The target is an SCP2 domain-containing protein from Actinomycetes.

Target sequence: MTDALKFFSQEWCDAAHVAVNANPAVYQGFKDPATFTNRMEFGVTGRDDLVCHLAWDRGTVVSWTPRKYDDHDLWIKVTGSLETWQQAAAGQAEGGTLLMAGQIKFTKGPMSSAIENAGALNNFLLTWGQVPTEWAV

Starting minibinder sequence: SGEQERAFRELVRVAKQNPLLDAMVRRNRGKFERLTADQLAFRTQILEAIKDFPPARVRELIRMMERVL

The two are predicted to dock like this:
């Protein structure tokens, strides 16, 4: 049994990267995965020490690490509380519902594109639940 | 407050750009009026993002929003 990984640590990001790319539901949830190529930030509200950056290439994650890109290189920035991310990963709430409730917020980028890809977002966040995670960070 | 009132008027203005959104805001007026200015601005961002989506998609998104109002 693998020890729990600290949320958003490099080890956690490495495990999530593998899990997301192994789950076809994430790819299939995009409106147009073949053109989904960008850089994103996920953060924790009020915790600027808890941030990760992702690079997508045609619907597949090709890099996932704590802070890497400058703000101008990021297409979308998303924030939520630790509790919100934990609820999504546990399947206790859908990402799209959390977005409509304001528990997941876009601090940068086109919200319409995020809503169009809500299926991918839902499946992406649910896949985080496959990573044994230490949430007390 | 004046800030909250301005935010509500902006939400109504955006909602009127799509008949389905307009109807949703009208039937939930009391719930929207109890939101803070920041919450109203957030809801307006959502309405702005979806106002040009196909009607079936807008109806689905309305159901999601009404569940959390």
């Amino acid at each position: 049994m693998t020890d729990a990984l600290k949320f958003f640590s490099q080890e956690w990001c490495d495990a999530a990267h593998v899990a997301v790319n192994a789950n076809p539901a994430v790819y299939q949830g995009f409106k147009d995965p073949a053109t989904f190529t960008n850089r994103m930030e996920f953060g924790v509200t009020g915790r600027d020490d808890l941030v990760c950056h992702l690079a997508w290439d045609r619907g597949t994650v090709v890099s996932w690490t704590p802070r890497k890109y400058d703000d101008h290189d990021l297409w979308i920035k998303v924030t939520g509380s630790l509790e919100t991310w934990q609820q999504a990963a546990a399947g206790q709430a859908e990402g799209g519902t959390l977005l409509m409730a304001g528990q997941i917020k876009f601090t940068k980028g086109p919200m319409s594109s995020a809503i169009e890809n809500a299926g991918a977002l839902n499946n992406f966040l649910l896949t985080w639940g496959q990573v044994p995670t230490e949430w007390a960070v | 407050s004046g800030e909250q009132e301005r935010a509500f008027r902006e939400l109504v203005r955006v909602a009127k750009q799509n008949p389905l959104l307009d109807a949703m805001v009208r039937r939930n007026r009391g719930k929207f009026e109890r939101l803070t200015a920041d919450q109203l601005a957030f809801r307006t961002q959502i309405l702005e993002a979806i106002k040009d989506f196909p009607p079936a998609r807008v109806r689905e998104l309305i159901r999601m929003m009404e569940r959390v109002l």

Every structure and binding outcome here comes from prediction, and none has been measured.

## Variant 1: D38E

Binder D38, in helix 3, has no lasting contact with the target. With glutamate there, the variant comes out level with the starting design in the prediction. E38 only grazes target K105, apparently too lightly for the opposite charges to matter. The starting design remains the running best.

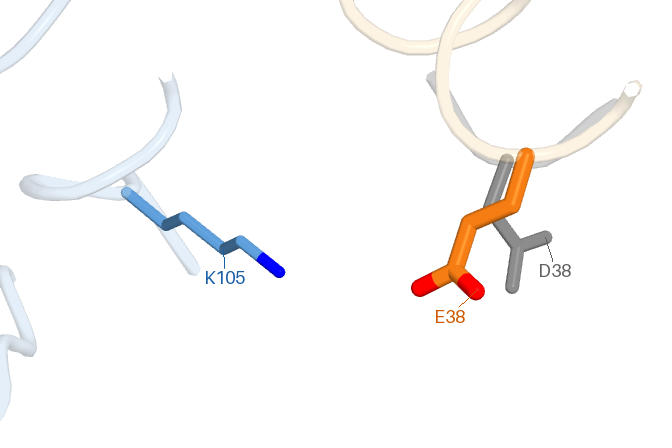
D38E near target K105, with the old side chain in gray, the new one in orange and the target in blue. Each close-up shows one of several predicted models, with close polar atoms joined by dashes; some don't hold up in repeat predictions, and the text doesn't count them.

## Variant 2: R67K

R67K swaps one positive side chain for another in binder helix 4, where the arginine makes no consistent target contact. The prediction shows no real change, and the mutation is dropped. K67 does not engage the target either, which probably explains the tie.

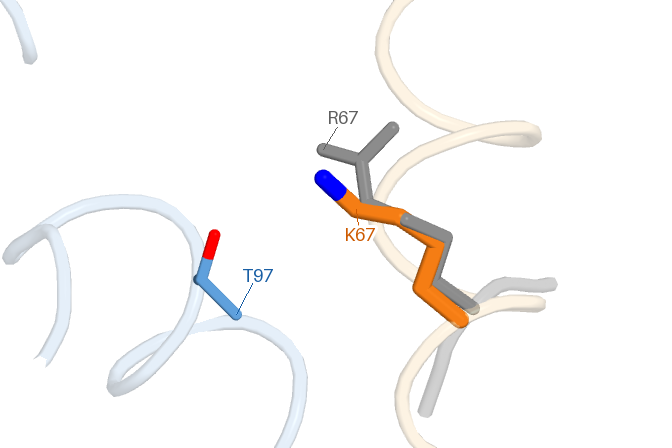
R67K, shown with target T97.

## Variant 3: M64R

Arginine replaces binder M64, a helix 4 residue lying against target G96 and M100. The variant and the running best come out about even. R64 forms a salt bridge with target E94 in place of the methionine's packing, so one interaction plausibly pays for the loss of the other. M64 stays.

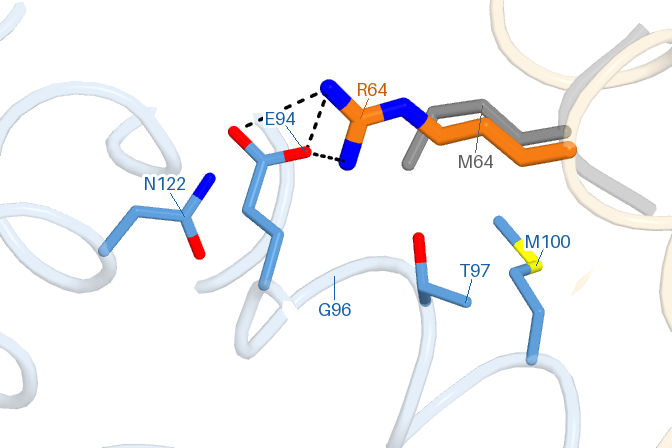
M64R among target E94, G96, T97, M100 and N122.

## Variant 4: V68M

Near the end of helix 4, binder V68 touches target M100 and A101. Lengthening it to methionine leaves the design neither ahead nor behind in the prediction. M68 keeps both partners and reaches target T97, while binder F42 picks up target M100 and A101. However, binder R43 loses its hydrogen bond to the target M100 backbone, and binder I46 leaves target M111. The gains and losses seem to cancel, and valine is retained.

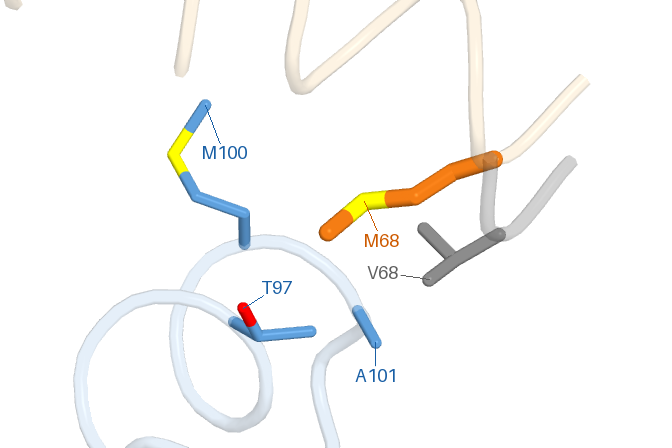
V68M beside target T97, M100 and A101.

## Variant 5: R43P

Binder R43, in helix 3, donates a hydrogen bond to the backbone of target M100. The proline variant comes out behind in the prediction and is discarded. The binder can no longer be placed reliably on the target, so there are no new contacts to read. Proline cannot donate that hydrogen bond and tends to disrupt helices, and either could be responsible.

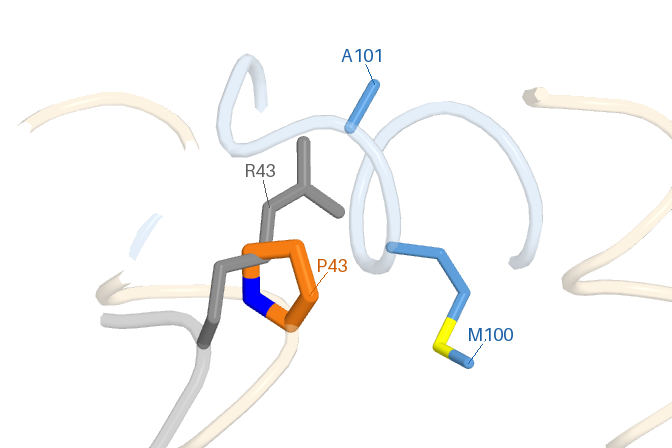
R43P, shown with target M100 and A101.

## Variant 6: L61V

L61V shortens a binder side chain in helix 4 that rests on target M100 and I115. The predicted result is roughly a tie. V61 still meets M100 but no longer reaches I115, a loss that this version of the binder appears to tolerate. The running best keeps its leucine.

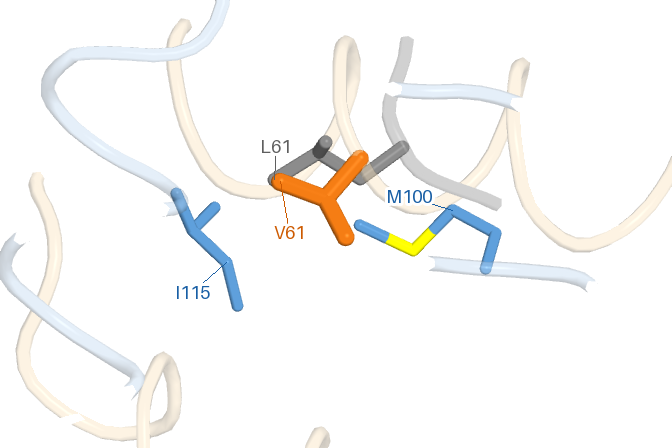
L61V next to target M100 and I115.

## Variant 7: R43K

Lysine replaces binder R43, the helix 3 residue that hydrogen-bonds to the target M100 backbone. This variant comes out ahead in the prediction and becomes the running best. K43 keeps both the positive charge and the backbone bond. Its smaller tip may fit more easily than arginine's broad guanidinium group, but the unchanged contact does not itself explain the gain.

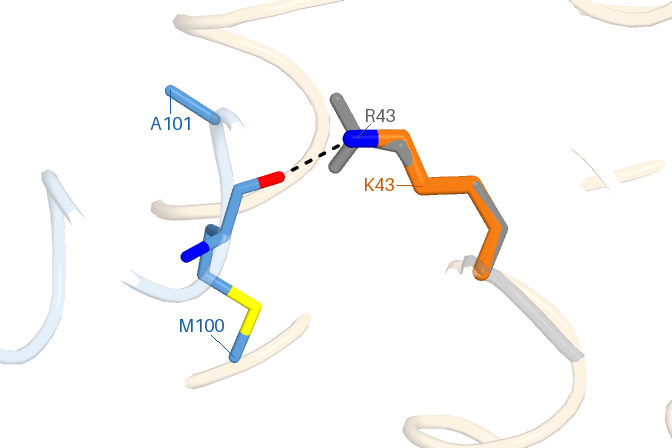
R43K beside target M100 and A101.

## Variant 8: Q45H

In helix 3, binder Q45 leans on target M111. Histidine at this position finishes level with the running best and is not carried forward. H45 rests on the same methionine, which suggests that a small polar ring and an amide serve about equally well here.

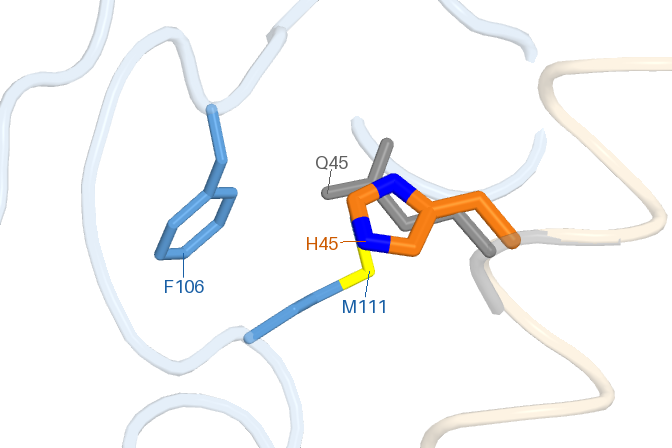
Q45H, shown with target F106 and M111.

## Variant 9: L61V

L61V returns, now in a binder carrying K43, where the helix 4 leucine still touches target M100 and I115. This time the prediction puts the variant behind, and L61 stays.

V61 again holds only M100, but contacts also disappear elsewhere. Binder R57 loses its hydrogen bond to the target I115 backbone, binder F42 leaves target K105, and binder M65 leaves target M100. The shorter side chain may let the helices settle differently in this background. A mutation that is neutral in one design need not be neutral in a close relative.

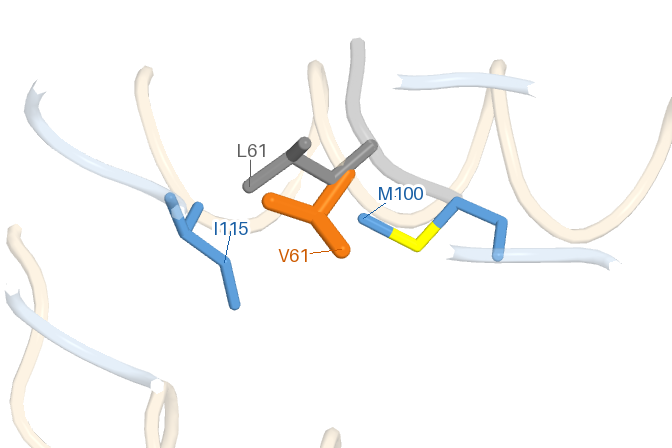
L61V in the K43 binder, with target M100 and I115.

## Variant 10: F42R

Binder F42, in helix 3, lies against target L99, G102, K105 and M111. With arginine in its place, the design comes out far ahead in the prediction, making F42R+R43K the running best.

R42 packs only against target K105, and binder M64 loses a contact with target T97, so the contacts alone do not account for the gain. One possibility is that this spot, by the target's G102 loop and K105 strand, is poorly suited to a bulky, wholly nonpolar ring.

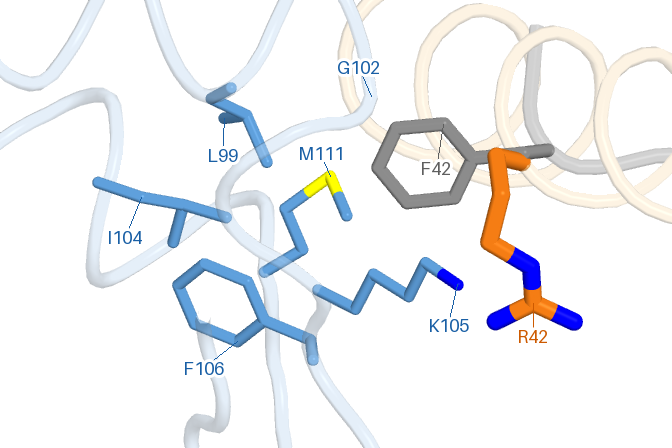
F42R among target L99, G102, I104, K105, F106 and M111.

## Variant 11: R42M

R42M removes the charge from binder position 42, where arginine lies along target K105. The prediction barely separates the two designs, and R42 remains. M42 touches target G102 as well as K105. Since a neutral, flexible chain does about as well, arginine's advantage over phenylalanine probably owes more to shape or flexibility than to charge.

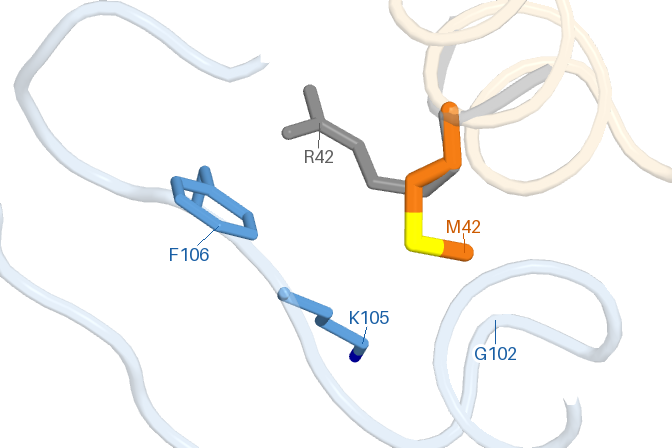
R42M near target G102, K105 and F106.

## Variant 12: I46H

In the running best, binder I46 of helix 3 sits against target L99, M100 and M111. The histidine variant comes out about even. H46 keeps M100 and M111 and hydrogen-bonds to the L99 backbone. Meanwhile, binder M64 regains target T97 and binder L61 loses target M100. The new bond may just offset the cost of a polar ring in a nonpolar patch. Isoleucine is kept.

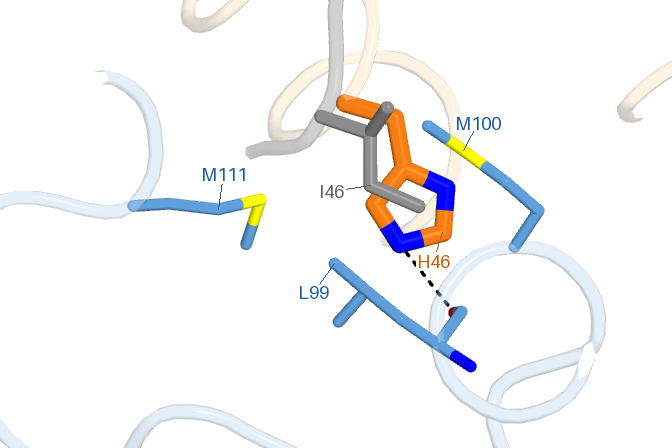
I46H beside target L99, M100 and M111.

## Variant 13: F53R

Arginine replaces binder F53, which covers target S112, I115 and E116 from the loop between helices 3 and 4. The variant falls far behind in the prediction and is dropped. R53 only brushes S112 and E116, loses I115, and forms no salt bridge with the glutamate. This stretch of target helix seems to need the broad nonpolar face of the ring. The same substitution thus has opposite predicted effects at binder positions 42 and 53.

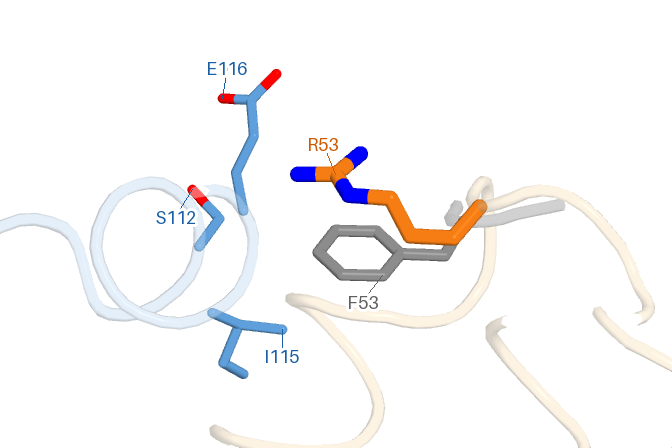
F53R, shown with target S112, I115 and E116.

## Variant 14: R42H

Histidine takes the place of binder R42, whose partner on the target is K105. The prediction places this variant ahead, and it becomes the running best, with K43 carried along.

H42 touches target G102 and K105 and hydrogen-bonds to the backbone of target L99. Phenylalanine, arginine and methionine make no such bond from this position, so it is a likely source of the gain. Histidine's ring is also smaller and more polar than phenylalanine's, which may let it fit better.

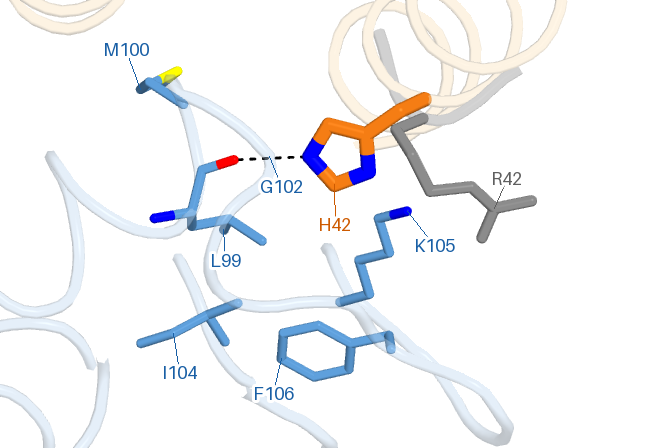
R42H among target L99, M100, G102, I104, K105 and F106.

## Variant 15: Q45Y

Q45Y puts a large aromatic side chain in binder helix 3, where glutamine contacts target M111. It comes out behind the running best in the prediction, so Q45 stays. Y45 keeps M111 and adds a hydrogen bond to the backbone of target G109, which leaves the setback unexplained by contacts. Given that histidine is tolerated here in an earlier background, tyrosine may simply be too large.

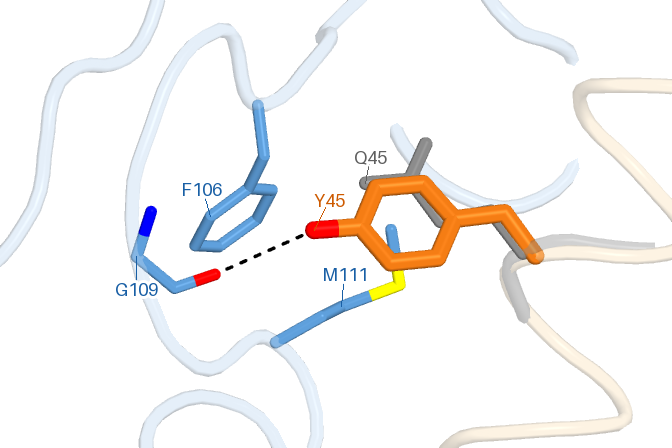
Q45Y near target F106, G109 and M111.

## Variant 16: I46F

With H42 in place, binder I46 in helix 3 rests on target M100 and M111. Changing it to phenylalanine leaves the design far behind in the prediction, and the mutation is not kept.

F46 reaches target L99 and I115 in addition to both methionines. In helix 4, however, binder M64 loses target G96 and binder V68 loses target A101. The larger ring plausibly acts as a wedge, gaining contacts of its own while easing the neighbouring helix away from the target.

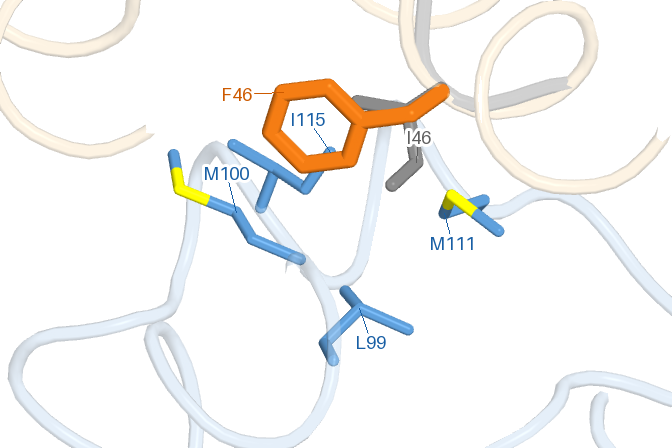
I46F among target L99, M100, M111 and I115.

## The overall best

The best design is F42H+R43K relative to the start. It comes out far ahead of the starting design in the prediction, and its interface is modelled with confidence.

Final sequence: SGEQERAFRELVRVAKQNPLLDAMVRRNRGKFERLTADQLAHKTQILEAIKDFPPARVRELIRMMERVL

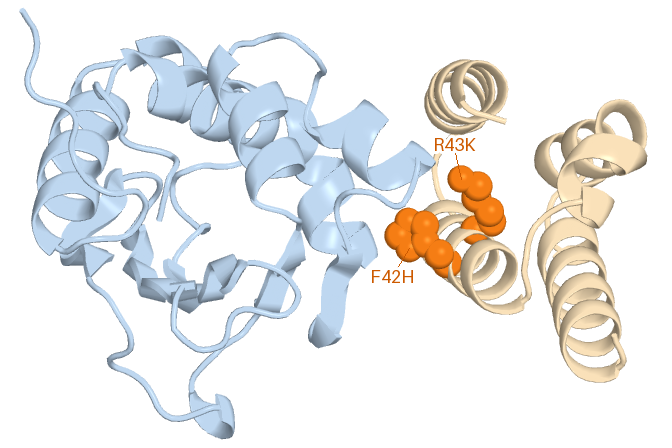
The whole final complex, with the target in pale blue, the binder in pale orange and the side chains of F42H+R43K as orange spheres.

## What this target wants

The predictions favor a binder that covers target M100, M111 and I115 with well-fitted, mostly nonpolar side chains. Binder I46, A49 and I50 supply these from helix 3, with Q45 alongside, and F53 adds an aromatic face from the loop. From helix 4, binder L61, M64, M65 and V68 gather around target M100.

Around that packing, they favor hydrogen-bond donors that reach the target's backbone: binder H42 to target L99, binder K43 to target M100, and binder R57 to target I115. At binder position 42, histidine leads, arginine and methionine follow, and phenylalanine trails by a wide margin. At position 43, lysine is preferred to arginine.

The binder changes they disfavor are proline at 43, large aromatic rings at 45 and especially 46, and arginine in place of F53. Valine at 61 also falls behind in the K43 background. Added contacts do not reliably improve predicted binding, and the fit of each side chain appears to matter more than how much of the target it touches.